# A Nanobody at the Helix and Strand Edge of a Cupin Domain

## The site and the starting binder

The target is a cupin domain-containing protein from Chloroflexota; cupins are small proteins built around a β-barrel. The sequence used here may be one domain of a longer chain.

Target sequence: MPEPNEIRATKEEMKRVKRCWALPSIQLGPGAVAHLFAAKNMTVSFISQEPHCSFRVHSHEPEEIVIVLEGERDEIVDGKLYRITSGDIMTVPSGAAHGSYTHESGCKVIEVFSPPRLDLLARLQPSEGK

The binder is a nanobody, a single antibody domain that reaches its target mainly through three loops, CDR1, CDR2 and CDR3.

Starting binder sequence: QVQLQESGGGLVQAGGSLRVSCAASGRSVSKYLMAWFRQAPGKEREFLAAMIARVYTMYGDSVRGRFTISRDYAKNSVDLQLDGLRPEDTAVYYCAAFKLPKYPLNPRNADYWGQGTQVTVSS

Residues are numbered sequentially along each chain, not by an antibody scheme. The structures and the changes in binding described here all come from a computational model that scores predicted interfaces; none is measured.

The site poses a mixed chemical problem. A short target helix presents Leu118, Leu121 and Ala122, a neighbouring strand offers Leu36, Phe37 and Ala38, and proline-bearing loops close the edges. Most of this surface is greasy, but it also exposes backbone polar groups and the charge of Lys40. In the starting pose, the binder's Tyr56 (CDR2) spans strand and helix, while its Pro101, Tyr103 and Leu105 (CDR3) cover the start of the helix. Binder Asp61, in the framework, forms a salt bridge with target Lys40. Each variant below is compared with the template, meaning the best design so far.

## CDR3 over Leu118

In the L105F variant, the binder's hold on the target is predicted to be much weaker. Leu105 sits in CDR3, where it packs against target Leu118. The model cannot place Phe105 with confidence, so its new contacts are unknown. Both side chains are greasy, so the larger aromatic ring may simply fit poorly here. The template keeps Leu105.

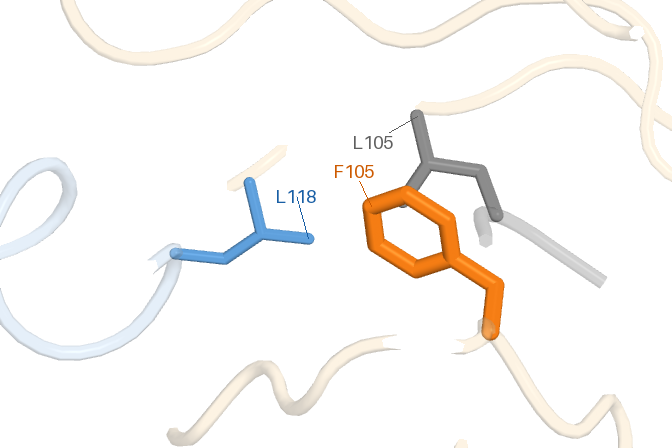
Close-up of L105F, with the old side chain in gray, the new one in orange and target residue Leu118 in blue. The close-ups each come from a single predicted structure, whose polar contacts are dashed; the discussion ignores those that don't recur across predictions.

P101I vs. the template, in predicted binding: a large advantage to the template. Pro101, also in CDR3, lies against target Leu118 and Ala122. The pose of Ile101 is too uncertain to interpret. Isoleucine is hydrophobic too, so what is missed may be proline's rigidity rather than its greasiness. Pro101 stays.

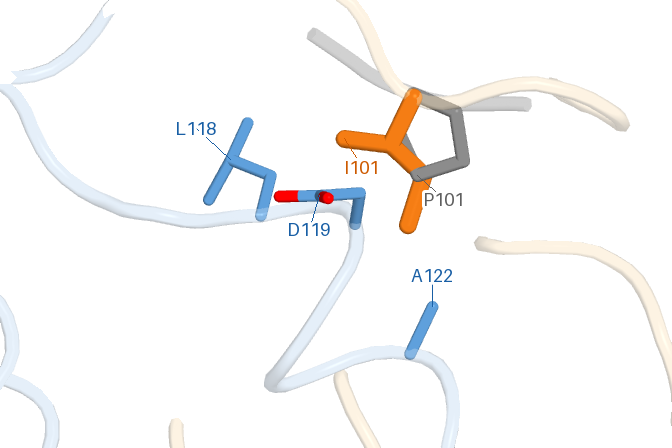
Close-up of P101I, the variant laid onto the earlier design's pose, with target residues Leu118, Asp119 and Ala122.

## CDR1 at the edge of the site

V29S is predicted to improve binding. Position 29 is in CDR1, and neither valine nor serine makes a steady contact with the target. The one recorded gain is elsewhere: binder Met58, in CDR2, now packs on target Leu118. That contact may help, but nothing in the pose shows how the edit brings it about. Ser29 joins the template.

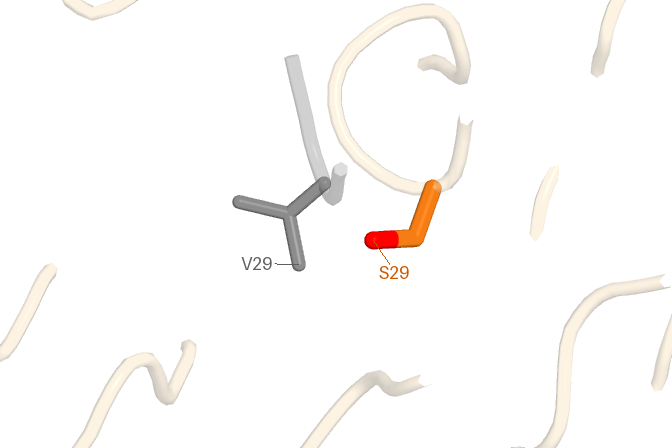
Close-up of V29S, with no target residue close enough to be drawn.

With Y32P in place, predicted binding rises. In the starting pose the backbone of Tyr32, in CDR1, hydrogen-bonds to target Gln125, but in the current template the residue has no steady contact, and Pro32 has none either. Binder Arg54 gains packing on target Pro126. Proline may help by stiffening the loop, though the contacts do not establish this. Pro32 is carried forward.

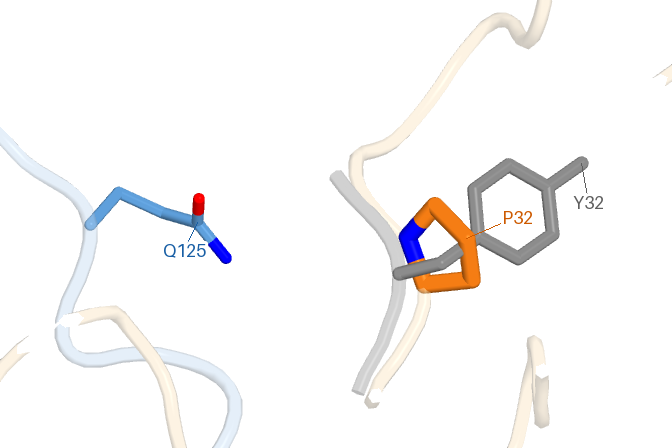
Close-up of Y32P, with target residue Gln125.

## CDR2 and its neighbouring loops

The binder bearing R54N, Y103T and L105F together is expected to stick to the target far worse than the template. In the template, Arg54 (CDR2) packs on target Pro126, Tyr103 (CDR3) on Pro115, Pro116 and Leu118, and Leu105 on Leu118. None of the three replacements has a dependable pose. The set exchanges a broad aromatic residue for small, polar threonine, which may cost greasy contact, but the loss cannot be divided among the edits. L105F was also costly alone, in an earlier template. All three are dropped.

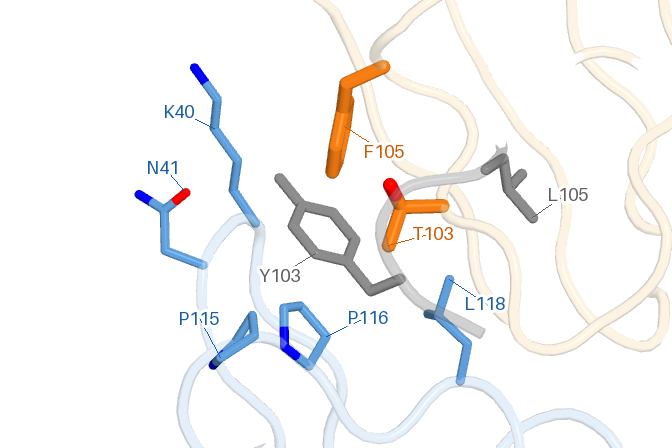
Close-up of Y103T and L105F, with target residues Lys40, Asn41, Pro115, Pro116 and Leu118.

In the event of V55I, affinity for the target will probably increase. Val55, in CDR2, packs on target Pro24 and Leu124. Ile55 keeps both contacts and adds Pro126. The likely reason is size: isoleucine is slightly larger and equally greasy, so it can cover more of this hydrophobic edge. Ile55 enters the template.

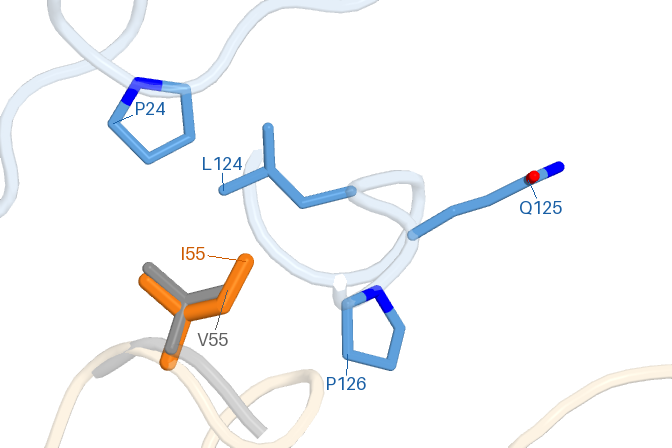
Close-up of V55I, with target residues Pro24, Leu124, Gln125 and Pro126.

In the A53S variant, the binder's hold on the target is predicted to be much weaker. Ala53, in CDR2, packs on target Leu124; Ser53 touches Ala122 as well, as does neighbouring Ile52. Yet binder Tyr56 loses its side-chain hydrogen bond to the backbone of target Leu36, along with its packing on Leu36 and Phe37. Those losses probably outweigh the small local gains. Ala53 remains.

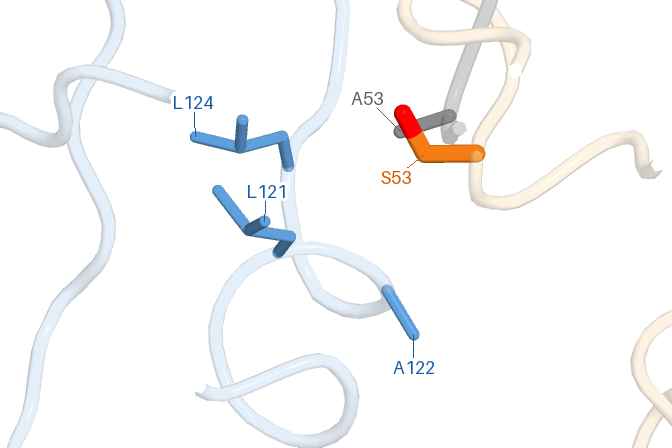
Close-up of A53S, with target residues Leu121, Ala122 and Leu124.

K31S vs. the template, in predicted binding: the advantage goes to the variant. Lys31, in CDR1, packs on target Pro126, whereas Ser31 has no steady contact. In exchange, the adjacent Pro32 now rests on target Ala122. This greasy contact may compensate for the lost one, though the contacts alone do not fully explain a gain. Ser31 is kept.

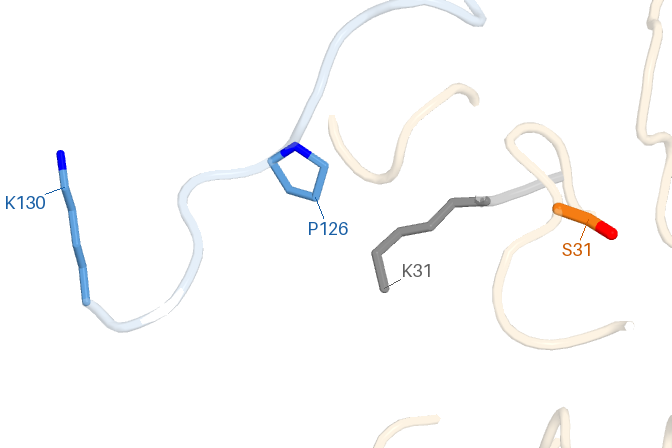
Close-up of K31S, with target residues Pro126 and Lys130.

A53S, now made in the updated template, is again predicted to weaken binding, and by a large margin. Ser53 packs on target Ala122 and Leu124, and its side chain hydrogen-bonds to the backbone of Leu124. Meanwhile Pro32 gives up Ala122, and Tyr56 loses both its hydrogen bond to the backbone of Leu36 and its packing there. As before, the new polar contact probably does not repay the disruption around it. Ala53 remains.

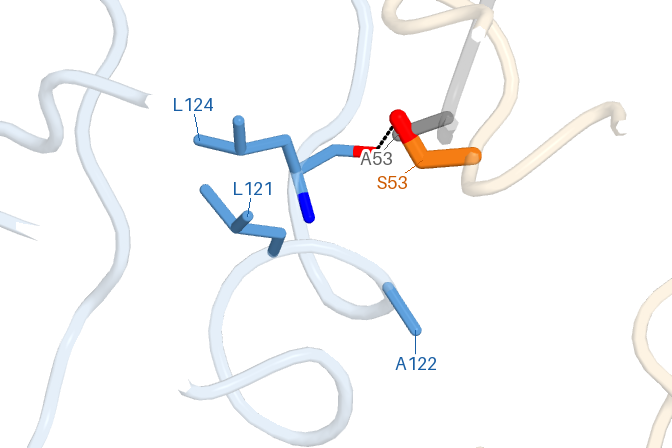
Close-up of A53S in the updated template, with target residues Leu121, Ala122 and Leu124.

## CDR3 between the prolines and the helix

With Y103V in place, predicted binding falls. Tyr103, in CDR3, packs on target Pro115, Pro116 and Leu118, and Val103 still reaches all three. Elsewhere, Met58 loses its packing on Leu118, and Pro101 loses a backbone-to-backbone hydrogen bond with target Asp119. Valine is smaller and not aromatic, so it probably covers the prolines less fully. Tyr103 stays.

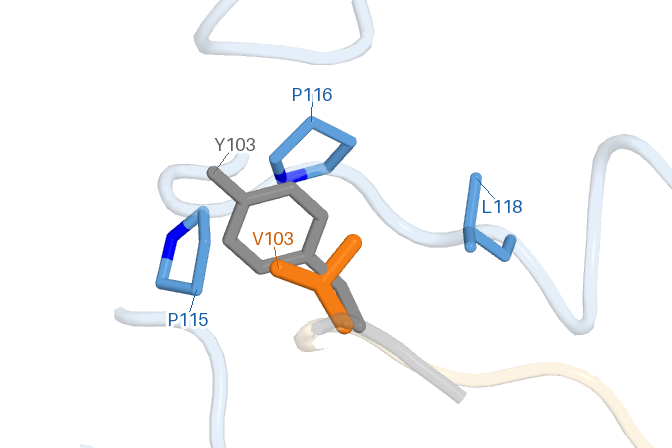
Close-up of Y103V, with target residues Pro115, Pro116 and Leu118.

The binder bearing A53M, P101A and K102I together is expected to stick to the target far worse than the template. Ala53 packs on target Leu124. Pro101 packs on Leu118 and Ala122 and pairs through its backbone with Asp119, while Lys102, in CDR3, only grazes Glu61 and Leu118. No replacement is placed reliably. Methionine's greater bulk at position 53 might contribute, but the edits cannot be separated. None is kept.

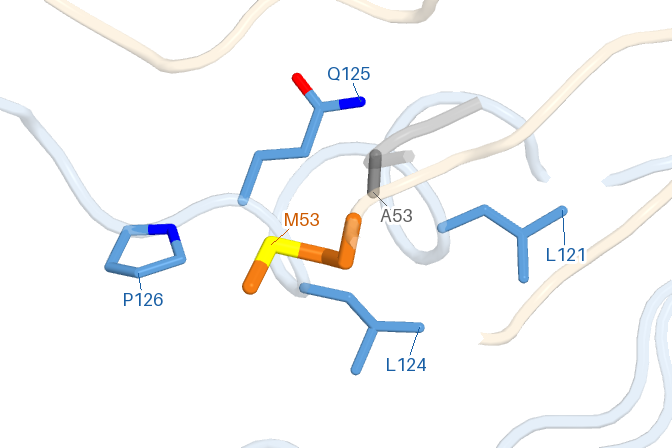
Close-up of A53M, with target residues Leu121, Leu124, Gln125 and Pro126.

In the event of L105Q, affinity for the target will probably decrease sharply. Leu105 packs on target Leu118, a contact Gln105 does not hold. The variant does gain packing of Pro101 on Asp119 and a side-chain hydrogen bond from Tyr103 to the backbone of Pro116. It also loses Met58's packing on Leu118 and Pro101's backbone hydrogen bond with Asp119. A polar side chain is probably a poor partner for a leucine. Leu105 stays.

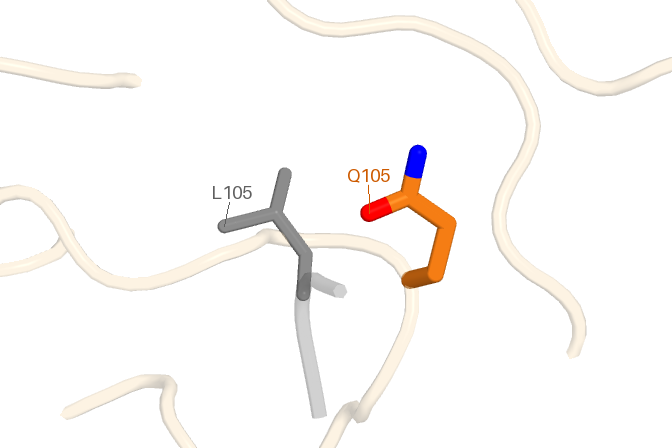
Close-up of L105Q, the old binder laid onto the new pose, with no target residue close enough to be drawn.

In the L105K variant, the binder's hold on the target is predicted to be much weaker. The template's Leu105 again supplies packing on target Leu118, and the model offers no trustworthy position for Lys105. A positive charge gains little from a greasy neighbour, which is the probable reason for the loss. Leu105 is retained.

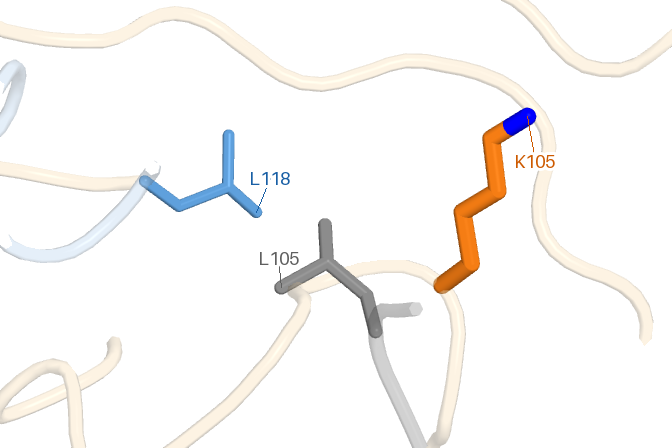
Close-up of L105K, the variant laid onto the earlier design's pose, with target residue Leu118.

## The centre of CDR2

Y56F vs. the template, in predicted binding: a large advantage to the template. Tyr56 packs on target Leu36, Phe37, Ala38, Leu121 and Leu124, and its side chain hydrogen-bonds to the backbone of Leu36. Phe56 keeps most of the packing and adds Pro24, but loses Phe37 and the hydrogen bond. Since the two side chains differ only by a hydroxyl, that missing polar contact is the likeliest cause. Tyr56 stays.

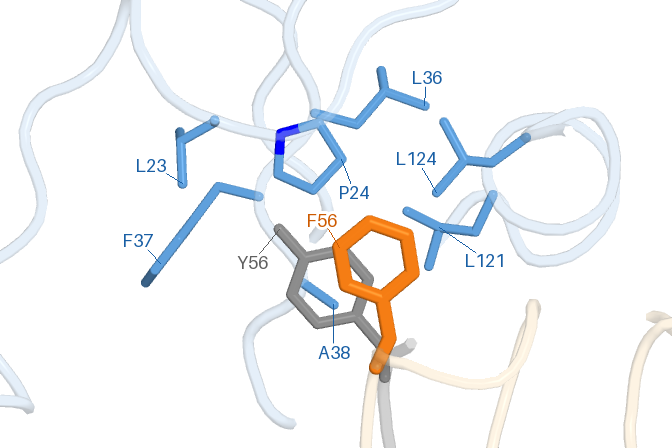
Close-up of Y56F, with target residues Leu23, Pro24, Leu36, Phe37, Ala38, Leu121 and Leu124.

Y56R is predicted to weaken binding, again by a large margin. Tyr56 combines wide greasy contact with its hydrogen bond to the backbone of Leu36. Where Arg56 would settle is unclear. Arginine can hydrogen-bond, but it brings a charge and no aromatic ring, which probably suits this largely hydrophobic pocket badly. Tyr56 is retained.

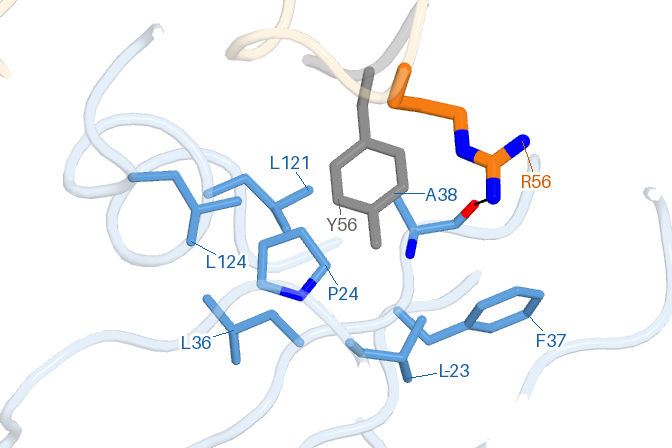
Close-up of Y56R, with target residues Leu23, Pro24, Leu36, Phe37, Ala38, Leu121 and Leu124.

With A53S, R54G and R108A in place together, predicted binding rises. Ala53 packs on target Leu124; Ser53 keeps that contact, and its side chain hydrogen-bonds to the backbone of Leu121, Ala122 and Leu124. Gly54 gives up Arg54's packing on Pro126, while position 108, in CDR3, has no steady contact before or after. A53S was costly alone, so its companions may matter, perhaps because small Gly54 gives the loop more freedom. Neither companion is tested separately. All three edits enter the template.

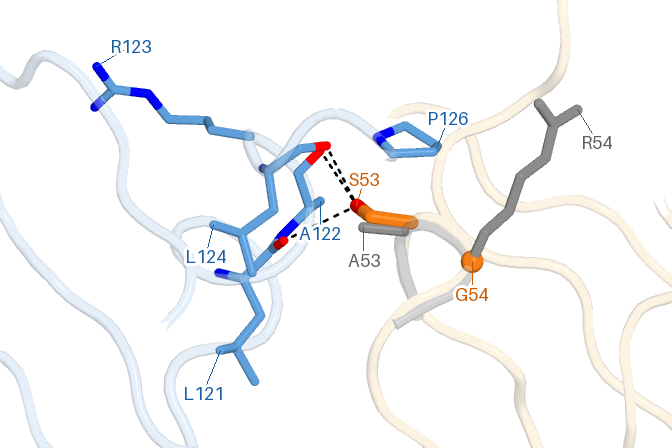
Close-up of A53S and R54G, with target residues Leu121, Ala122, Arg123, Leu124 and Pro126.

The binder bearing I52F is expected to stick to the target far worse than the template. Ile52, in CDR2, packs on target Leu121, and Phe52 reaches Leu118 too. But Pro32 loses Ala122, Ser53 loses its hydrogen bonds to the backbone of Leu121 and Ala122, and binder Arg64 comes near the like charge of target Lys40. The larger ring probably disturbs its neighbours more than its own contact repays. Ile52 stays.

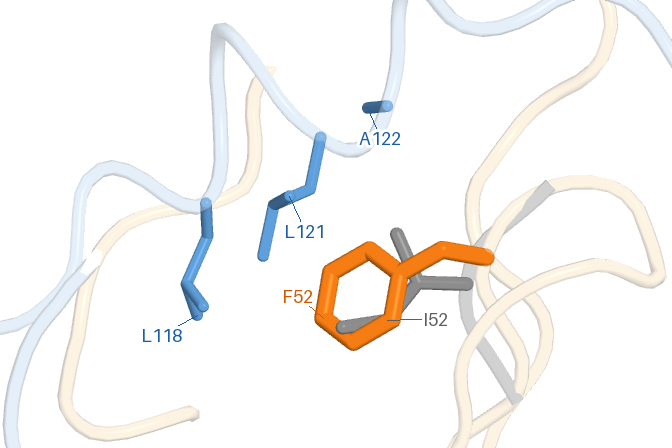
Close-up of I52F, with target residues Leu118, Leu121 and Ala122.

In the event of M58Y, affinity for the target will probably stay put. Met58, in CDR2, packs on target Leu118; Tyr58 adds Lys40 and Leu121, and Ile52 gains Leu118 and Ala122. Against this, binder Arg64 again sits close to the like charge of Lys40. The extra packing and this repulsion may roughly cancel. With no predicted advantage, the edit is not adopted, and Met58 remains.

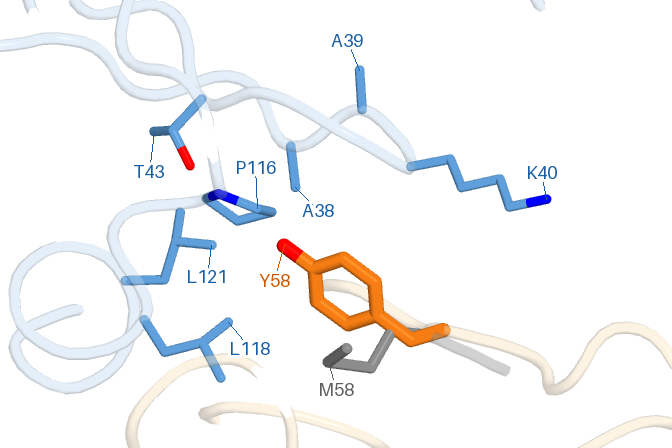
Close-up of M58Y, with target residues Ala38, Ala39, Lys40, Thr43, Pro116, Leu118 and Leu121.

## The assembled interface

The best design overall is the template that carries V29S, K31S, Y32P, A53S, R54G, V55I and R108A. Its binding is predicted to be far stronger than the starting binder's, and its modelled interface is confident.

Final binder sequence: QVQLQESGGGLVQAGGSLRVSCAASGRSSSSPLMAWFRQAPGKEREFLAAMISGIYTMYGDSVRGRFTISRDYAKNSVDLQLDGLRPEDTAVYYCAAFKLPKYPLNPANADYWGQGTQVTVSS

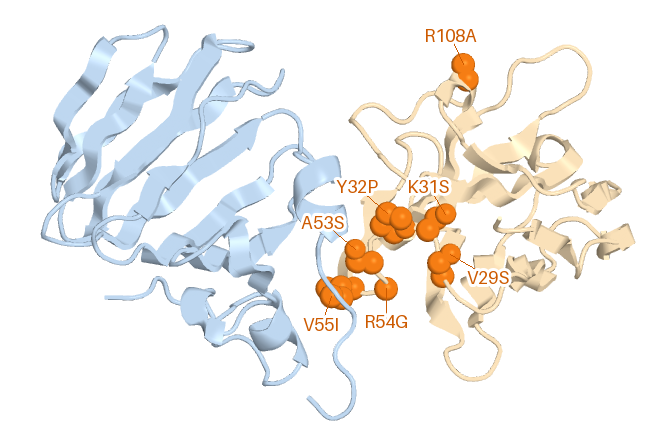
The whole final complex, with the target in pale blue, the binder in pale orange and the side chains that differ from the start as orange spheres.

## What this target wants from a binder

The predictions favor a greasy surface with a few well-placed polar contacts. Tyr56 is central: it needs both an aromatic ring for the strand and helix and a hydroxyl for the backbone of target Leu36, and neither phenylalanine nor arginine serves. In CDR3, position 105 calls for leucine against Leu118; phenylalanine, glutamine and lysine are all predicted to be much worse. Tyr103 suits the target's prolines better than valine does. Pro101 is preferred to isoleucine, while alanine there was tried only in company.

In CDR2, isoleucine is favored at position 55, where it covers Pro24, Leu124 and Pro126, and at position 52, where phenylalanine is too disruptive. Position 58 tolerates methionine or tyrosine. Serine at position 53 depends on context: it is unfavorable alone but acceptable alongside R54G and R108A, whose separate effects remain unknown. Asp61 keeps its salt bridge with Lys40 in the final model, though no edit tests it.

In CDR1, Ser29, Ser31 and Pro32 are each favored, but their contacts only partly explain why. The main things to avoid are charge or unsuitable bulk against Leu118, the loss of Tyr56's hydrogen bond, and local gains that pull neighbouring residues out of place.